Q: The target is a DUF5753 domain-containing protein from Streptomycetaceae.

Target sequence: MTLGSATRVFVVAAWGEGVNLTNGSTSDLTELAVAASAWHAGVSLAKLGDVAPFLEVSAMALAHQRGPDHAVAEKWRRYLEPGHRLDLQMIRAAHAEPRLRMLFPSTSHGSLHFSRCTGWPFSRDVSAICPLGDGRYAVRHRGEEFSLEPSYSAEEAAASVVARMPASWGPAIAGTDHDLRDRES

Starting binder: SSLDVRPVIVSPDGSAPVLAVFDSRGRLLVVLPADDDTRYRIEPDGNRVRVEKIEPDGRSLEITIIDR

The predicted pose of the binder on its target:
Amino acid sequence: MTLGSATRVFVVAAWGEGVNLTNGSTSDLTELAVAASAWHAGVSLAKLGDVAPFLEVSAMALAHQRGPDHAVAEKWRRYLEPGHRLDLQMIRAAHAEPRLRMLFPSTSHGSLHFSRCTGWPFSRDVSAICPLGDGRYAVRHRGEEFSLEPSYSAEEAAASVVARMPASWGPAIAGTDHDLRDRES
Amino acid sequence: SSLDVRPVIVSPDGSAPVLAVFDSRGRLLVVLPADDDTRYRIEPDGNRVRVEKIEPDGRSLEITIIDR
């Protein structure tokens, strides 16, 4: 007798170019086999969602599949929406810079980072904006000790980040920091 | 209890090969499509087994099998 016939669970995650594209769970081996076969065959995320409805395909995942410019735009759209805990003054100031809004934003411990690729691991060669409180910000440069001075307004911090970016750096690419480094070597 | 697993690549009835993963009692845990260029990682960990199937293009499917 199989007590609790749903005692075995398959937790599924699918990945491409450093991005988690879909997730779900099932106790049904047939559902799993269909999903695994469709994934192996390389069907689109939309088709995968149709044939394997236990898998969730987010708007962010669909944006990644449309291309890195779409992933960047969707990530900024999410950060600019009200109702989350992000420092909107910082986010808006960074997004106002044309060269920063072409990069893939992420946050860590309240600081705003900019990646030159859309997948994990992210690049770390762009300076980060770090809130100090009271509408003041520090800029953390790669390879330098963190310092509370100079402090900046949000707009000054964003401009300072851009000023250190080599002119050759363009929009974020699809893939990971490893892919970015391989492309630049 | 801990899941102890045995992966096997088979071609049932001459069809395309599959990766079949069994527990220590011979019960089938999962079947995945397989071919010459596909790689696998299988990591048992207590009551869990993580199976990672890596496609030639670098895409991957991760399945965590939790036996309760």

A: Every structure and binding outcome here is a computed prediction, not a measurement.

Q: What does the first step, I63L, do?

A: By the model, binding is about as likely as before. Leucine at this position in the binder's sixth strand meets target Phe10 and Leu32, just as isoleucine does. The starting design remains the template on which mutations are made.

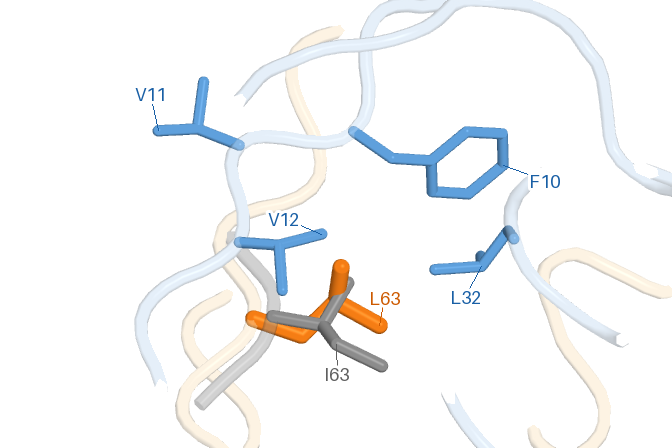
I63L beside target Phe10 and Leu32, with the old side chain gray, the new one orange and target residues blue. The close-ups each come from a single predicted structure, whose polar contacts are dashed; the discussion ignores those that don't recur across predictions.

Q: And V30I, in the third strand?

A: The predicted chance of binding holds steady. Isoleucine keeps valine's contact with target Leu32 and also reaches Phe10, to no evident benefit. The template keeps Val30.

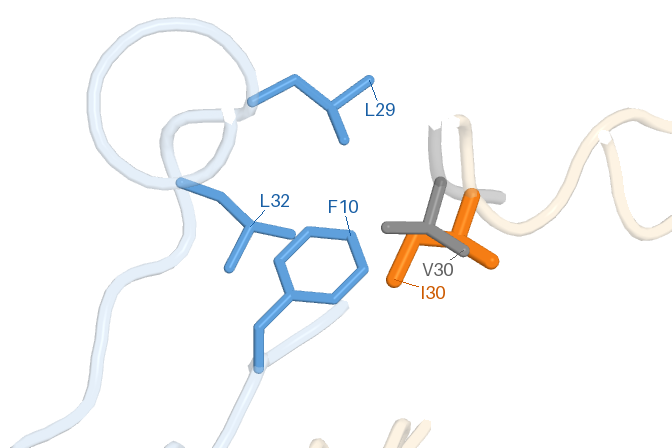
V30I with target Phe10, Leu29 and Leu32.

Q: What about K53R, in the fifth strand?

A: The model finds it about equally likely to bind. Arginine preserves lysine's hydrogen bond to target His40 and also lies against that residue, while binder Pro33 loses touch with it. Lys53 stays.

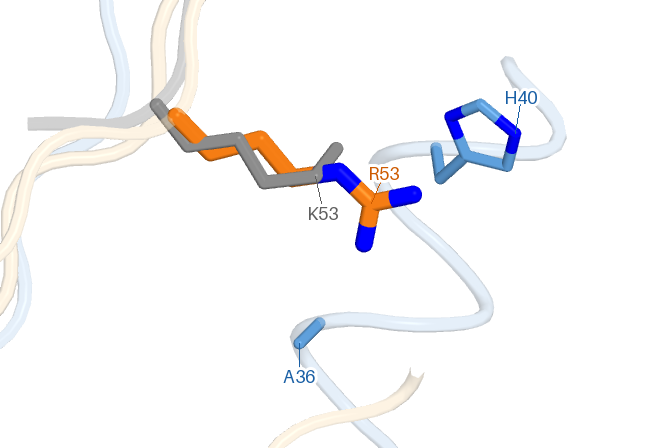
K53R with target Ala36 and His40.

Q: How does E55I fare, on the same strand?

A: It is less likely to bind, by the model, and is dropped. Binder Glu55 rests against target His40 and hydrogen-bonds to it. Isoleucine cannot make that bond and touches target Trp39 instead, apparently a poor exchange.

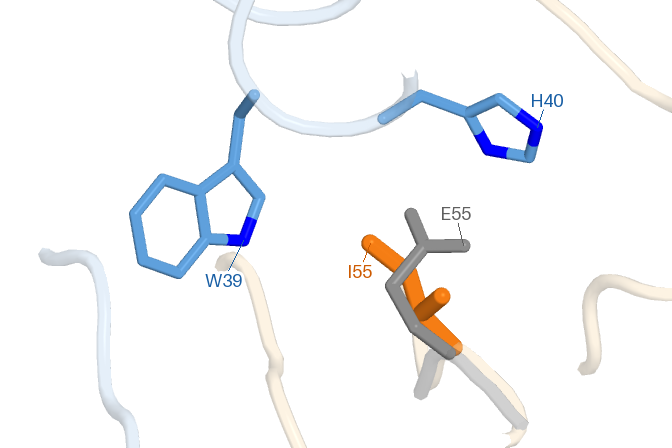
E55I with target Trp39 and His40.

Q: What happens with D35N/I65Y?

A: Binding becomes far less likely in the prediction, so neither is kept. Binder Asn35 retains the loop's hydrogen bond to target His40, and Tyr65 still meets target Arg8 and Phe10. However, binder Asp67 loses its salt bridge to Arg8, and binder Leu61 leaves target Val12. The bulky tyrosine may disturb the sixth strand, but the two mutations' effects cannot be separated.

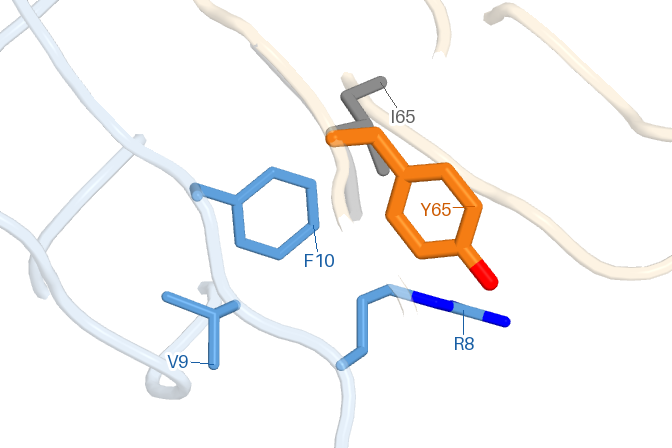
I65Y with target Arg8, Val9 and Phe10.

Q: And E55D/R59K?

A: The model rates this pair less likely to bind. The binder's shorter Asp55 makes no stable target contact, while Lys59 touches target Trp39 without arginine's hydrogen bond to its backbone. Binder Ser60 also loses its bond to Trp39. This end of the interface probably loosens, and the template is unchanged.

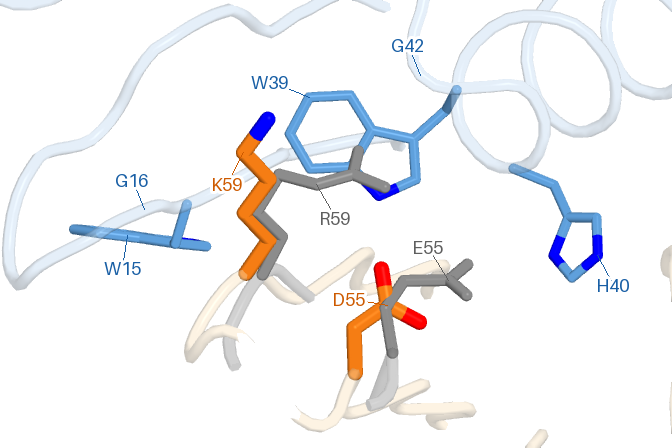
E55D/R59K with target Trp15, Trp39 and His40.

Q: What comes of E55K/S60L?

A: It is far less likely to bind, by the model, and is discarded. Binder Lys55 bonds to the backbone of target His40 but no longer lies against that residue. Binder Leu60 keeps its backbone pairing with target Trp15 and leans on it, yet loses the bond to Trp39. The charge reversal is a plausible cause, though this step does not isolate it.

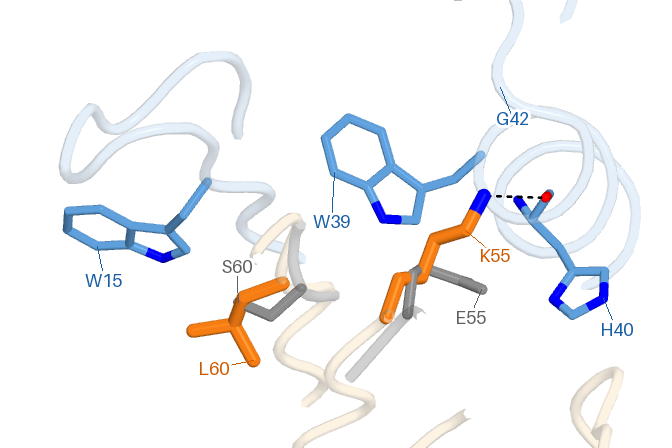
E55K/S60L with target Trp15, Trp39 and His40.

Q: How about P33W/S60I?

A: The predicted likelihood of binding is essentially unchanged. Binder Trp33 touches target Ser37 in place of proline's Ala36 and His40. Binder Ile60 stays paired with target Trp15 but loses the Trp39 bond, and binder Leu61 leaves target Val12 and Ala14. The contacts do not explain why these losses are tolerated. Neither mutation is adopted.

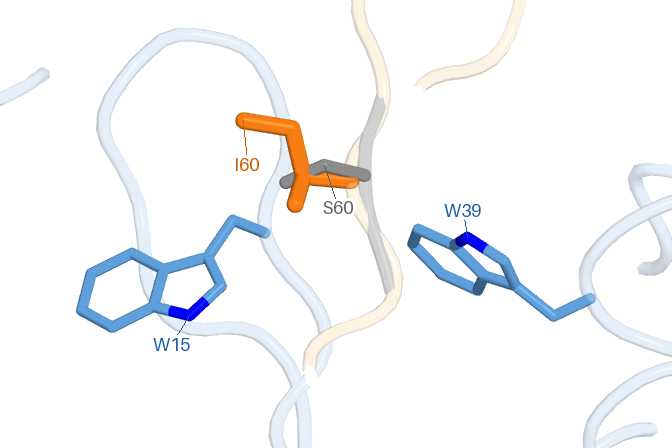
S60I with target Trp15 and Trp39.

Q: And E55D/R59Y?

A: By the model, it is about as likely to bind as the template, which stays. Binder Asp55 gives up target His40 and bonds to Trp39, while Tyr59 trades arginine's hydrogen bond for a spread across target Gly16, Glu17, Leu21 and Trp39. Only position 59 differs from E55D/R59K, so tyrosine outperforms lysine alongside Asp55, perhaps because its broad ring compensates for the lost contacts.

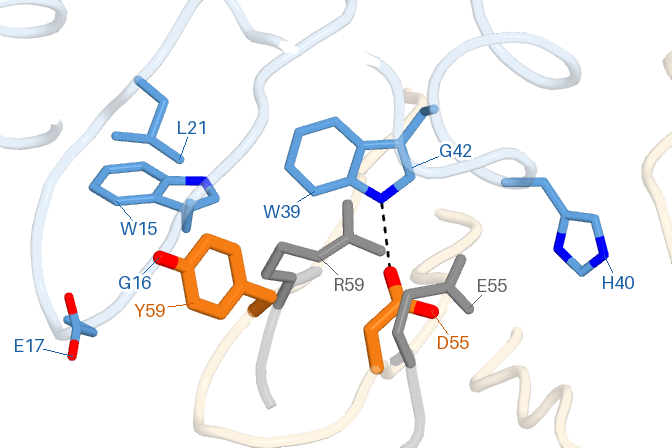
E55D/R59Y with target Gly16, Glu17, Leu21, Trp39 and His40.

Q: What does I65V do?

A: It makes binding more likely, by the model, and becomes the template. Valine touches target Arg8 and Phe10 as isoleucine does, so the contacts do not explain the gain. A smaller side chain that still favors a strand may simply fit more easily.

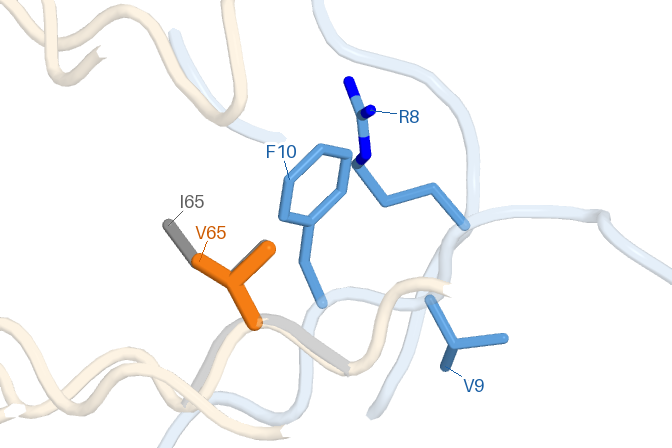
I65V with target Arg8, Val9 and Phe10.

Q: What about D35S/S60T?

A: This design is predicted to be more likely to bind, and both mutations join Val65 in the template. Binder Ser35 only grazes target His40, losing aspartate's hydrogen bond. Binder Thr60 keeps the backbone pairing with target Trp15 but not the bond to Trp39. Those losses hardly explain an improvement. Threonine's preference for strands might help, but neither mutation can be credited alone.

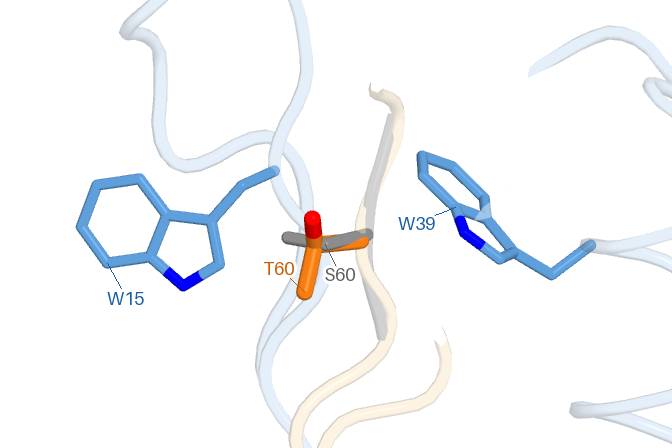
S60T with target Trp15 and Trp39.

Q: How does E62D fare?

A: Binding is less likely in the model, so Glu62 stays. The backbone pairing with target Ala13 survives, but binder Leu29, Leu32 and Pro33 lose their respective contacts with target Arg8, Leu32 and Ala33, although Pro33 picks up His40. Aspartate is a poorer strand former, which may shift how the sheet sits.

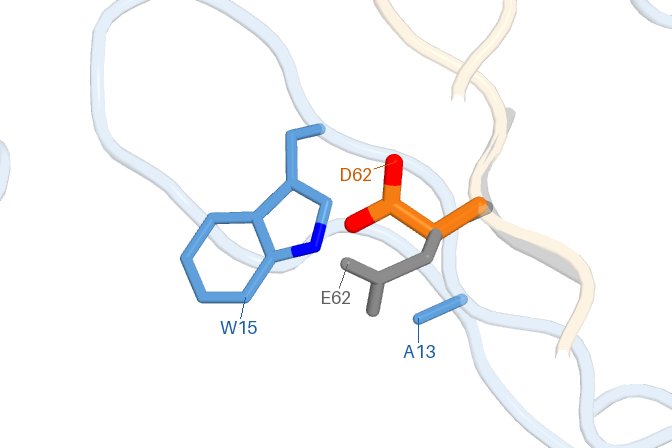
E62D with target Ala13 and Trp15.

Q: And E52R/I63V?

A: The model sees no real change in the chance of binding. Binder position 52 has no lasting target contact with either charge, and Val63 still reaches target Phe10 and Leu32, though binder Leu61 loses target Ala14. Neither mutation is carried forward.

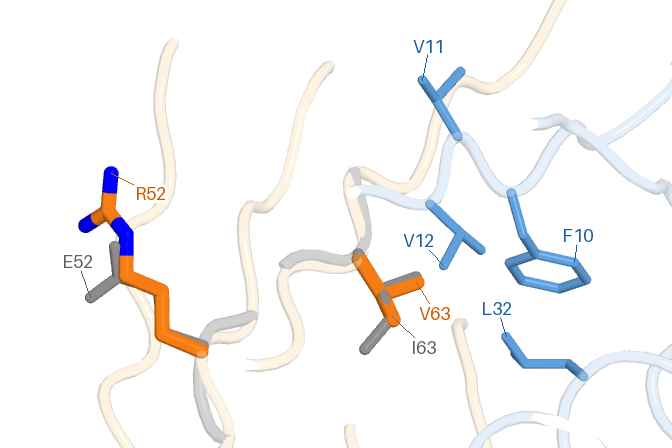
E52R/I63V with target Phe10, Val12 and Leu32.

Q: What happens with R68Q, at the binder's C-terminus?

A: It leaves the design about as likely to bind, by the model. In the template, Arg68 only brushes target Ala6 and Thr7. Glutamine hydrogen-bonds with Thr7, including backbone to backbone, and touches target Val9. Contacts at a potentially mobile chain end may count for little, and Arg68 remains.

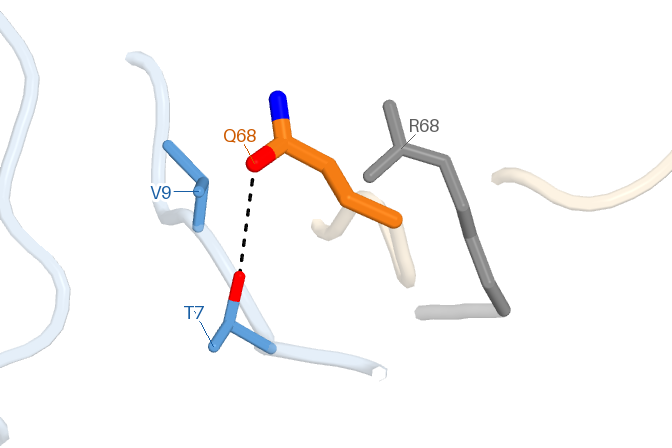
R68Q with target Thr7 and Val9, the old binder superimposed on the new pose.

Q: And E55R?

A: The prediction makes it far less likely to bind, and it is rejected. Binder Arg55 abandons target His40 to lie against Trp39 and bond to its backbone, while binder Arg59 loses its own bond there. The two arginines may compete, and the result supports the suspicion from E55K/S60L that positive charge suits position 55 poorly.

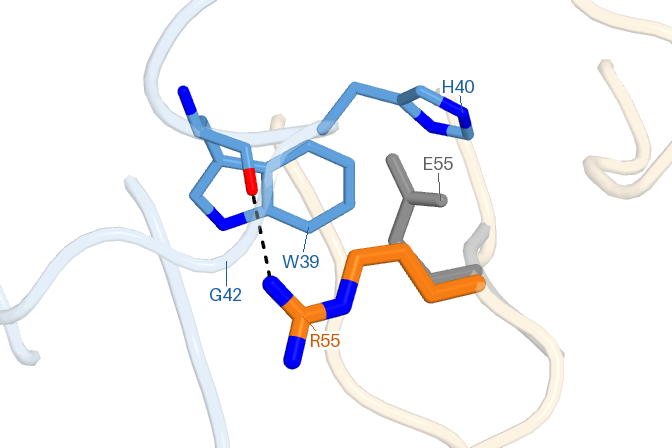
E55R with target Trp39, His40 and Gly42.

Q: Which design comes out best overall?

A: The template carrying D35S/S60T/I65V, which by the model is more likely to bind than the starting design.

Final binder: SSLDVRPVIVSPDGSAPVLAVFDSRGRLLVVLPASDDTRYRIEPDGNRVRVEKIEPDGRTLEITVIDR

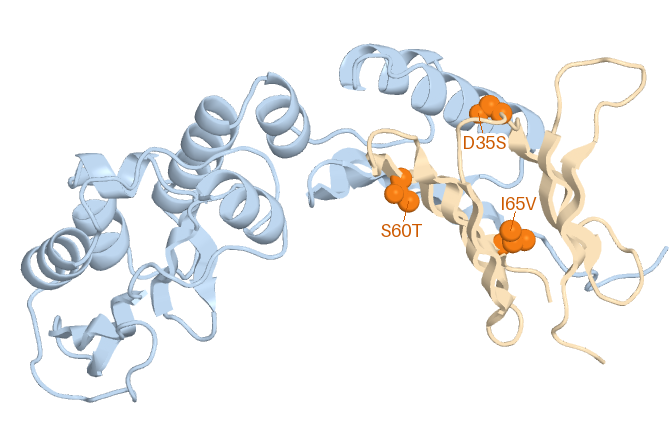
The final complex, with the target pale blue, the binder pale orange and the side chains changed by D35S/S60T/I65V as orange spheres.

Q: What does this target want from a binder?

A: The predictions favor a strand that pairs with the target's own, joining the backbones of binder positions 60, 62, 64 and 66 to target Trp15, Ala13, Val11 and Val9. Hydrophobic side chains lie between them: Leu61 against target Val12, Ala14, Ala36 and Trp39, an aliphatic residue at 63 against target Phe10 and Leu32, and a compact valine at 65 beside target Arg8 and Phe10. Binder Val30, Leu32 and Pro33 extend this nonpolar surface.

Polar contacts flank it. Binder Asp67 forms a salt bridge with target Arg8, while binder Glu55 and Arg59 bond to target His40 and the Trp39 backbone. Ser35 and Thr60 are favored as a pair in the binder.

The predictions argue against aspartate at 62 and, less certainly, a bulky ring at 65. Above all, they favor keeping Glu55: its replacement is tolerated only as aspartate alongside Tyr59, and designs with a positive charge there fare far worse.